# Designing a minibinder against a nitroreductase

The target is a nitroreductase from the Terrabacteria group, possibly a single domain of it: MSRYRRSKVPTAPVMMGFPTVVLTTVGARTGVERTHMLGGFPDGDDAWLIVASKAGAATHPAWFINLAKKPDQIWLEVGNRKLRVVADSLQGKEREQALARIAEVAPRYGEYPKKTDREIPVIRLTPAG

The starting design is a minibinder of 63 residues: SDFEKAKELIEKIDSDDEKESEKLMKEIKKIIEKAGPSLKEKLEKEKSPSGSYKFMLKVIFPN

A model of the two together, with the target as the first chain:
Amino acid sequence: MSRYRRSKVPTAPVMMGFPTVVLTTVGARTGVERTHMLGGFPDGDDAWLIVASKAGAATHPAWFINLAKKPDQIWLEVGNRKLRVVADSLQGKEREQALARIAEVAPRYGEYPKKTDREIPVIRLTPAG
Amino acid sequence: SDFEKAKELIEKIDSDDEKESEKLMKEIKKIIEKAGPSLKEKLEKEKSPSGSYKFMLKVIFPN
């Protein structure tokens, strides 16, 4: 087991050594901000990919539903930068290729599609403005 | 109408009930598949404060 203790990280340590980001979404019904720590993978110089994998569960994670309902009320923390971001859900072969690239650096992401018939979304985040 | 029904279902999607949200997405998909691509195009052009119909349709039709 490779659990990292980091005094600066408020959530569970990252097990696979891939970059982590903090996503803030707004609850679709409640309007309440919610934060989630998840893998964030660079996509060029000024974009990031996140994956709505929920460890291969049959349903989409709550944060993804919030993001889908309010795609312009999203914030991303990368390192010590906090940015408002715009989300786009990758389609078709672009989605499949993006997930394959992510699996090269974080192999568990290659296993999640095997656990479910759900098309696992891959979301591109770019800075707003 | 199929247009108004699809809009109603999209608006019902909520993060507090992930299974209900999946059920609603499947129902929306069936309505649009039966009605044809012109319904999807009409929904994609529908104005909302967030533009959420277009993004949600990408979620429902990921290919």

The site centres on the target helix running from A62 to K69. Around it lie loops bearing R29, K54, T59, H60 and P71, and a strand, A87 to S89, that leads into Q91 and G92. The binder meets this surface with the end of its first helix, the loop that follows, its second helix, and the stretch from S50 through its last helix to the tail.

All structures and outcomes here come from computation, and none has been measured in an experiment. Each variant is made from the best design so far and compared with it.

## The second helix and the binder's loops

What happens with E33L, which replaces a charge on the binder's second helix with a hydrophobic side chain?

Result: Predicted affinity is about the same, and the starting design stays. Neither glutamate nor leucine has a lasting contact with the target here. A hydrogen bond from binder S50 to the backbone of target K69 disappears, at no evident cost.

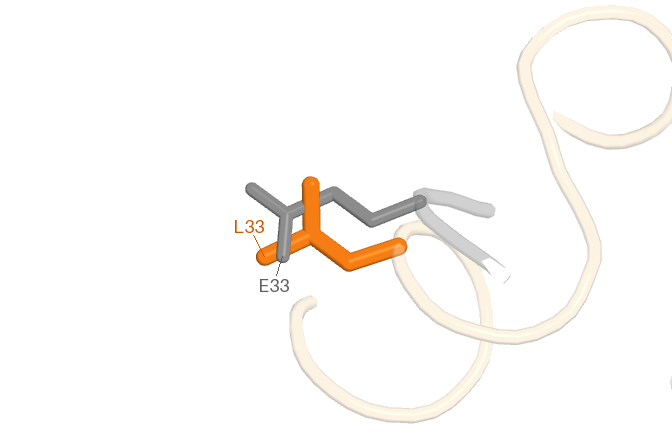
E33L, with no target residue near enough to draw; close-ups show the old side chain in gray, the new one in orange and target residues in blue. The close-ups each come from a single predicted structure, whose polar contacts are dashed; some don't hold up in repeat predictions, and the text doesn't count them.

How does the first loop respond to S15F together with D16Q?

Result: Predicted affinity decreases sharply. Binder S15 sits against target A62 and I65 and hydrogen-bonds to N66, while binder D16 forms a salt bridge with target R29. The variant cannot be placed reliably on the target. Phenylalanine may be too large for the serine's place, but this pair does not separate the two effects.

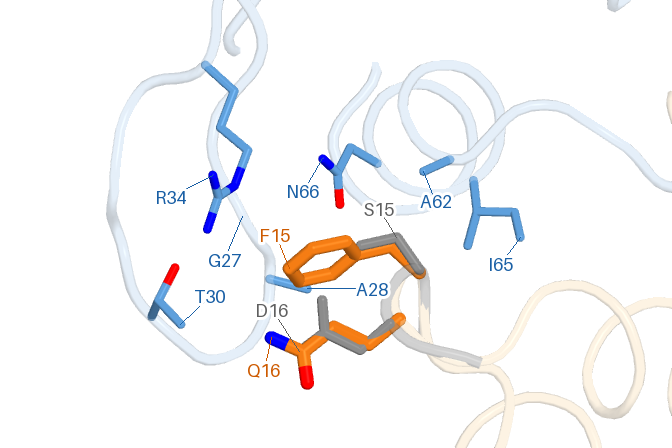
S15F and D16Q, with target residues including T30, A62, I65 and N66.

What about S50D, which adds a negative charge just before the last helix?

Result: By the model, this variant is less likely to bind. The serine hydrogen-bonds to the backbone of target K69, and the aspartate's contacts are uncertain. Losing that bond is a doubtful explanation, since it also disappears with E33L.

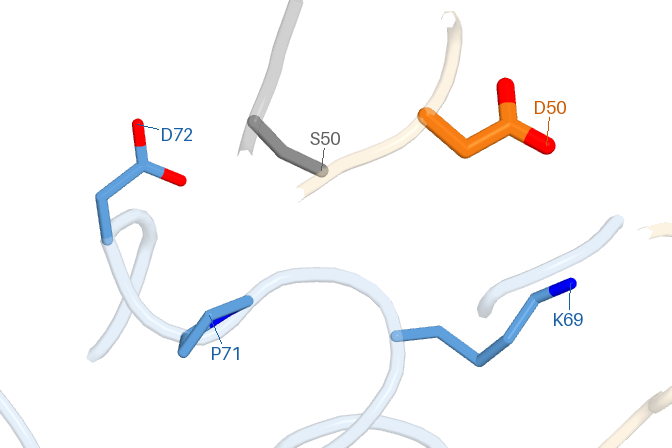
S50D laid onto the earlier design's pose, beside target K69, P71 and D72.

Suppose D16Q and S50D are made together?

Result: Predicted affinity increases, and this becomes the best design so far. Binder position 16 trades its salt bridge with target R29 for contact with T30. Binder D50 lies against target K70 and pairs with its positive charge, and binder E18 gains contact with target I65.

This variant differs from the previous one only by D16Q, so glutamine helps when D50 is present. Whether it would help alone is untested. Both substitutions are carried forward.

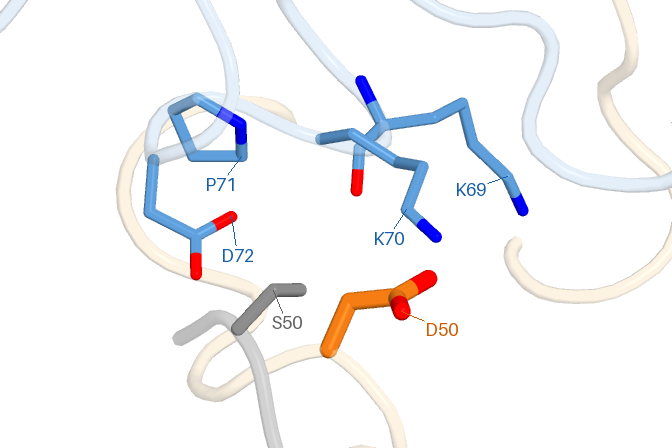
S50D with target K69, K70, P71 and D72.

## The face formed by the helices

What follows from M25Q and F55S, which put polar side chains on the second and last helices?

Result: The model makes binding far less likely and finds no dependable arrangement for the complex. Binder M25 rests on target H60, and binder F55 fills a patch formed by target L67, A68, P71 and A87 to S89. Serine could cover little of that largely nonpolar surface, although M25Q may share in the loss.

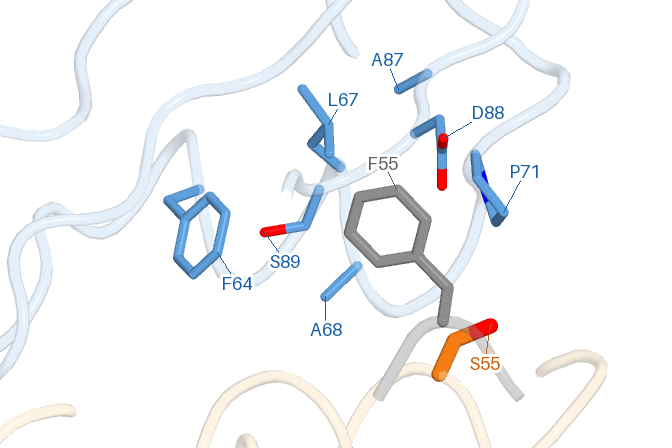
F55S among target F64, L67, A68, P71 and A87 to S89.

How do K12F in the first helix and E18K in the second fare together?

Result: There is a large decrease in predicted affinity, and the binder's position becomes uncertain. Binder K12 only grazes target R29. Binder E18, however, forms a salt bridge with target K54, hydrogen-bonds to the backbone of A62 and lies against A62 and I65. Lysine at 18 would bring a positive charge toward K54, a plausible cause that cannot be separated from K12F.

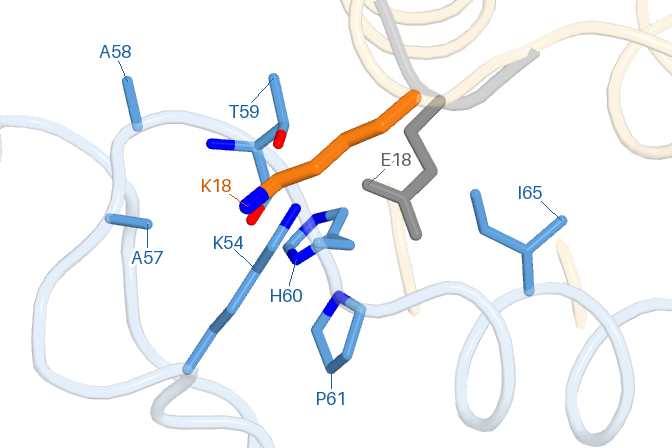
E18K laid onto the earlier design's pose, near target K54, T59, H60 and I65.

And E11K with I13H, where the first helix turns into the loop?

Result: Predicted affinity decreases steeply, with no reliable model of the complex. Binder E11 and I13 both hydrogen-bond to target K69 through their backbones, and I13 also presses against that lysine. Other side chains could in principle keep backbone bonds, so the substitutions may disturb the shape of the turn, or the new positive charge may repel K69.

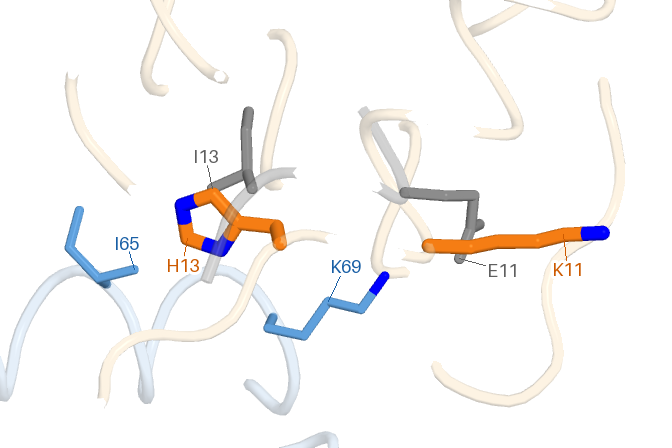
E11K and I13H beside target I65 and K69.

## The last helix and tail, and the edge near target R29

What does P62R do in the binder's tail?

Result: The variant is much less likely to bind, by the model. The backbone of binder P62 hydrogen-bonds to target Q91 and to the backbone of G92, and the residue rests against E119. Arginine might seem a partner for that glutamate, but no convincing bound structure emerges. Proline's rigid ring probably helps hold the tail in shape.

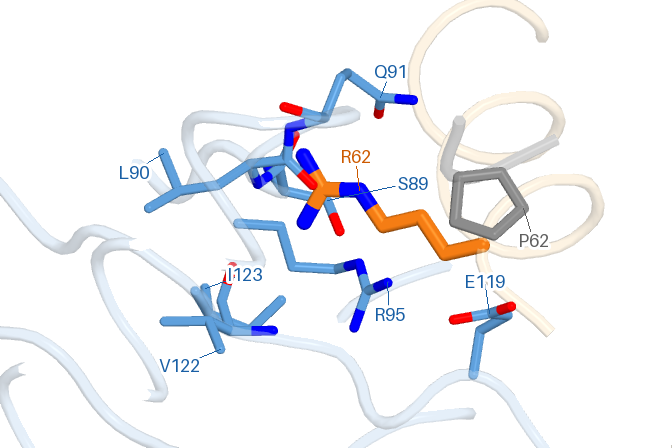
P62R laid onto the earlier design's pose, near target Q91, R95 and E119.

What if K12Y is combined with F61N?

Result: Predicted affinity decreases greatly, and the new contacts cannot be read with confidence. Binder K12 is marginal to the interface, and binder F61 bonds to target Q91 through its backbone, so the contacts do not explain the loss well. The phenyl ring might support the binder's own fold, but K12Y could also be responsible.

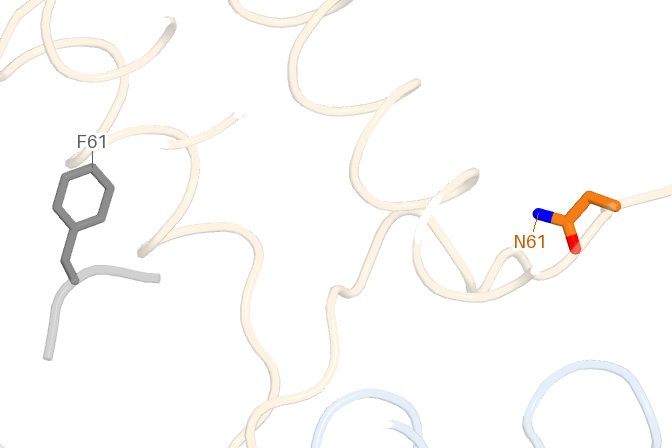
F61N laid onto the earlier design's pose, with no target residue near enough to draw.

How does the design respond to D14T with F55L?

Result: Binding becomes far less likely in the model, which leaves the binder's placement unresolved. Binder D14 lies against target R29, and binder F55 spans the patch between the target's helix and strand. Leucine is hydrophobic but lacks the reach and flat face of a ring. That may matter here, though threonine also removes a negative charge near R29.

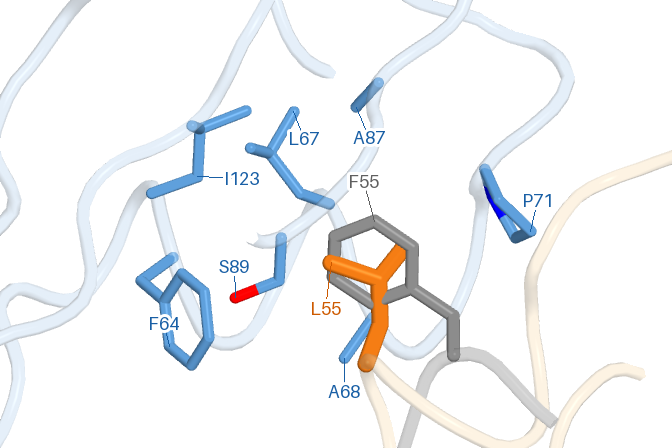
F55L with target residues including F64, L67, A68, P71 and A87.

What is the effect of N63S, at the binder's C-terminus?

Result: Predicted affinity decreases. The asparagine brushes target Q91, G92, R95, E96 and E119, whereas the shorter serine stays near only Q91 and G92. Lost reach may account for the change, although such faint contacts are thin evidence.

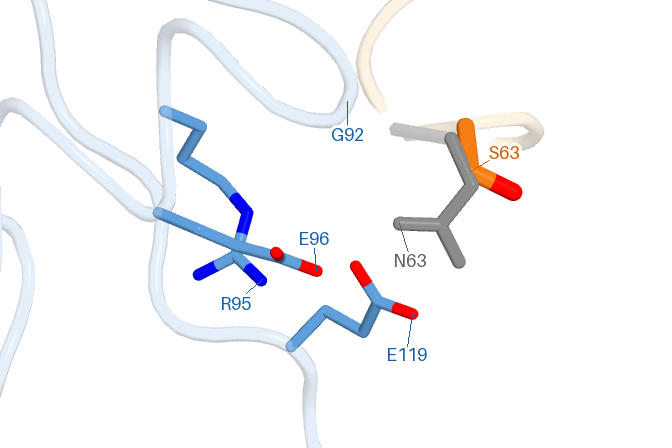
N63S near target G92, R95, E96 and E119.

## The loop facing target I65 and N66

What does S15F do as the only substitution?

Result: Predicted affinity decreases sharply, and the binder has no well-defined position. This time the loss belongs to position 15. Serine fits against target A62 and I65 while offering its hydroxyl to N66. Phenylalanine cannot make that side-chain hydrogen bond and probably crowds the target helix.

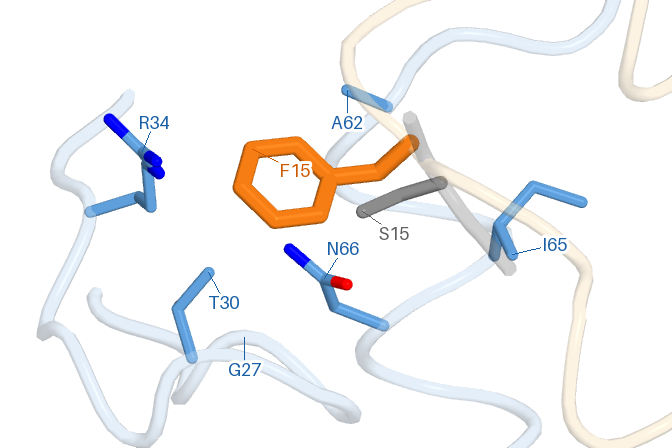
S15F with target residues including R34, A62, I65 and N66.

What happens when the same loop carries I13Y and S15E?

Result: By the model, the variant is far less likely to bind. Larger residues replace both the isoleucine against target K69 and the serine bonded to target N66, and no trustworthy complex results. The outcome fits the idea that position 15 has little room even for a polar side chain, but I13Y may contribute.

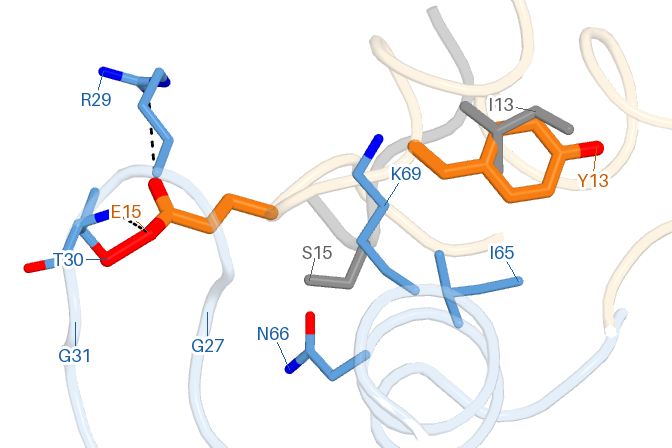
I13Y and S15E near target R29, T30, I65, N66 and K69.

## The second helix and the surrounding contacts

What comes of I31L in the second helix with P49E in the loop before the last helix?

Result: Predicted affinity increases, and both substitutions join the best design so far. Neither position holds a steady contact with the target, before or after. Nearby, binder D50 shifts its packing from target K70 to D72, despite their like charges. Binder S52 gains contact with target P71, and binder M56 loses contact with target A68.

These shifts do not clearly explain the gain. The binder may settle a little differently, and neither substitution can be credited alone.

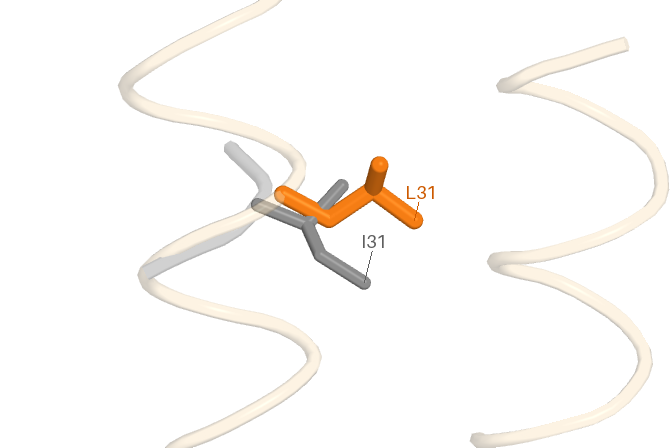
I31L, with no target residue near enough to draw.

How does P62Y, an aromatic side chain in the tail, compare?

Result: A large decrease in predicted affinity follows. The proline's backbone bonds to target Q91 and G92 and its contact with E119 give way to an uncertain complex. Arginine and tyrosine differ in chemistry yet fare alike, which suggests that this position needs proline's compact size or its restricted backbone.

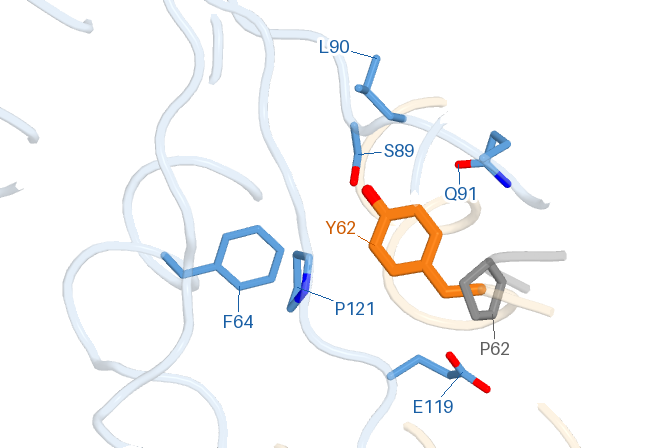
P62Y laid onto the earlier design's pose, near target F64, Q91, E119 and P121.

What about E22M, which swaps an acid on the second helix for a flexible nonpolar side chain?

Result: Predicted affinity increases greatly, making this the best design so far. Glutamate touches only target T59, while methionine lies against T59, H60 and R118. It plausibly covers the threonine methyl, the histidine ring and part of the arginine without the cost of burying a charge of its own.

Elsewhere, binder E18 gains a hydrogen bond to target T59 and binder M56 regains target A68, while binder P62 loses its backbone bond to target Q91.

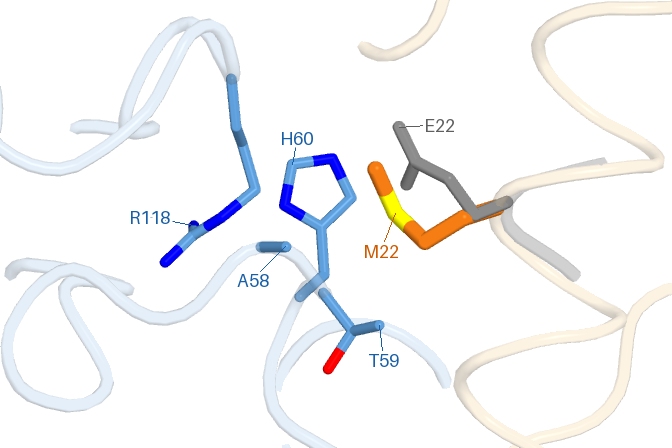
E22M with target A58, T59, H60 and R118.

Where does S15F lead when paired with F55I?

Result: The model finds binding much less likely and cannot settle on a placement. The original residues meet target A62, I65 and N66 on one side and the patch around L67 and P71 on the other. Branched isoleucine may fit that patch poorly, but S15F alone already causes a large loss, so this says little about F55I.

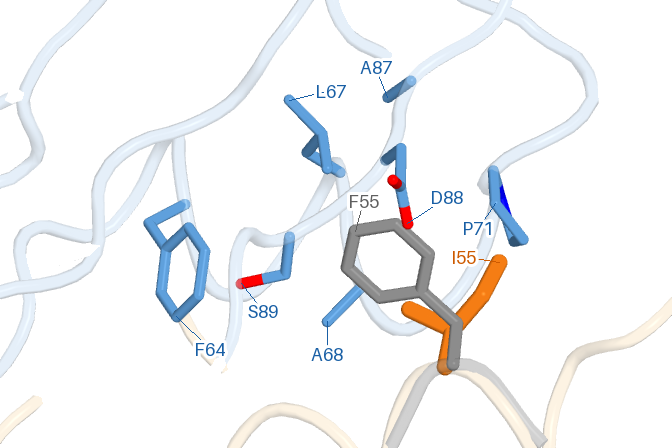
F55I among target F64, L67, A68, P71 and A87 to S89.

What happens with M25S and D50N, which shorten one side chain and neutralize another?

Result: Predicted affinity decreases steeply, and the bound structure is in doubt. Asparagine should ease any repulsion between binder D50 and target D72, while serine would probably lose the contact that binder M25 makes with target H60. Both variants that replace M25 fare badly, hinting that it matters, but neither changes it alone.

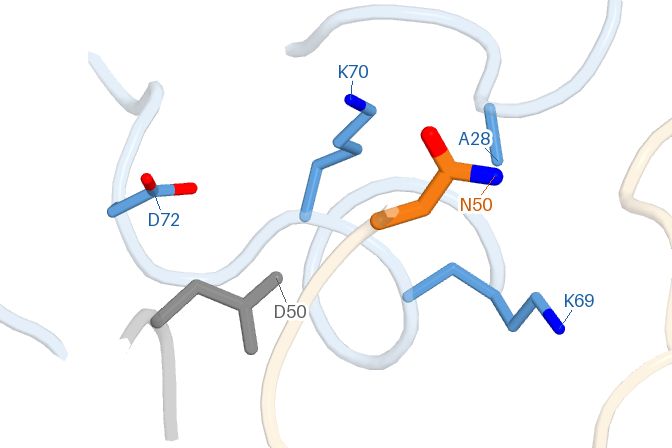
D50N laid onto the earlier design's pose, near target A28, K69, K70 and D72.

## The whole interface

The best design overall carries D16Q, E22M, I31L, P49E and S50D. Its complex is modelled with confidence, and its predicted affinity is far higher than that of the starting design.

Its sequence is: SDFEKAKELIEKIDSQDEKESMKLMKEIKKLIEKAGPSLKEKLEKEKSEDGSYKFMLKVIFPN

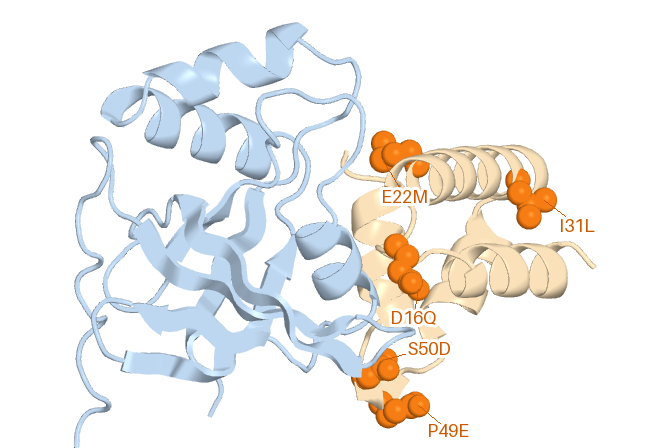
The whole final complex, with the target in pale blue, the binder in pale orange and side chains that differ from the start as orange spheres.

What does this target want from a binder? The clearest lessons come from single substitutions. The predictions favor a long nonpolar side chain, methionine, at binder position 22, against target T59, H60 and R118. They favor a small hydrogen-bonding serine at 15, facing target N66, a proline at 62, beside target G92, and asparagine over serine at 63.

With less certainty, since the evidence comes from paired substitutions, they favor an acid at binder position 18 for target K54, methionine at 25 for target H60, and phenylalanine at 55 for the patch between helix and strand. They also favor preserving the binder's turn from I10 to I13, whose backbone holds target K69. Q16 with D50, and L31 with E49, are supported as pairs.

The predictions argue against bulk at binder positions 15 and 62, and probably against a positive charge at 18 or smaller or more polar side chains at 25 and 55.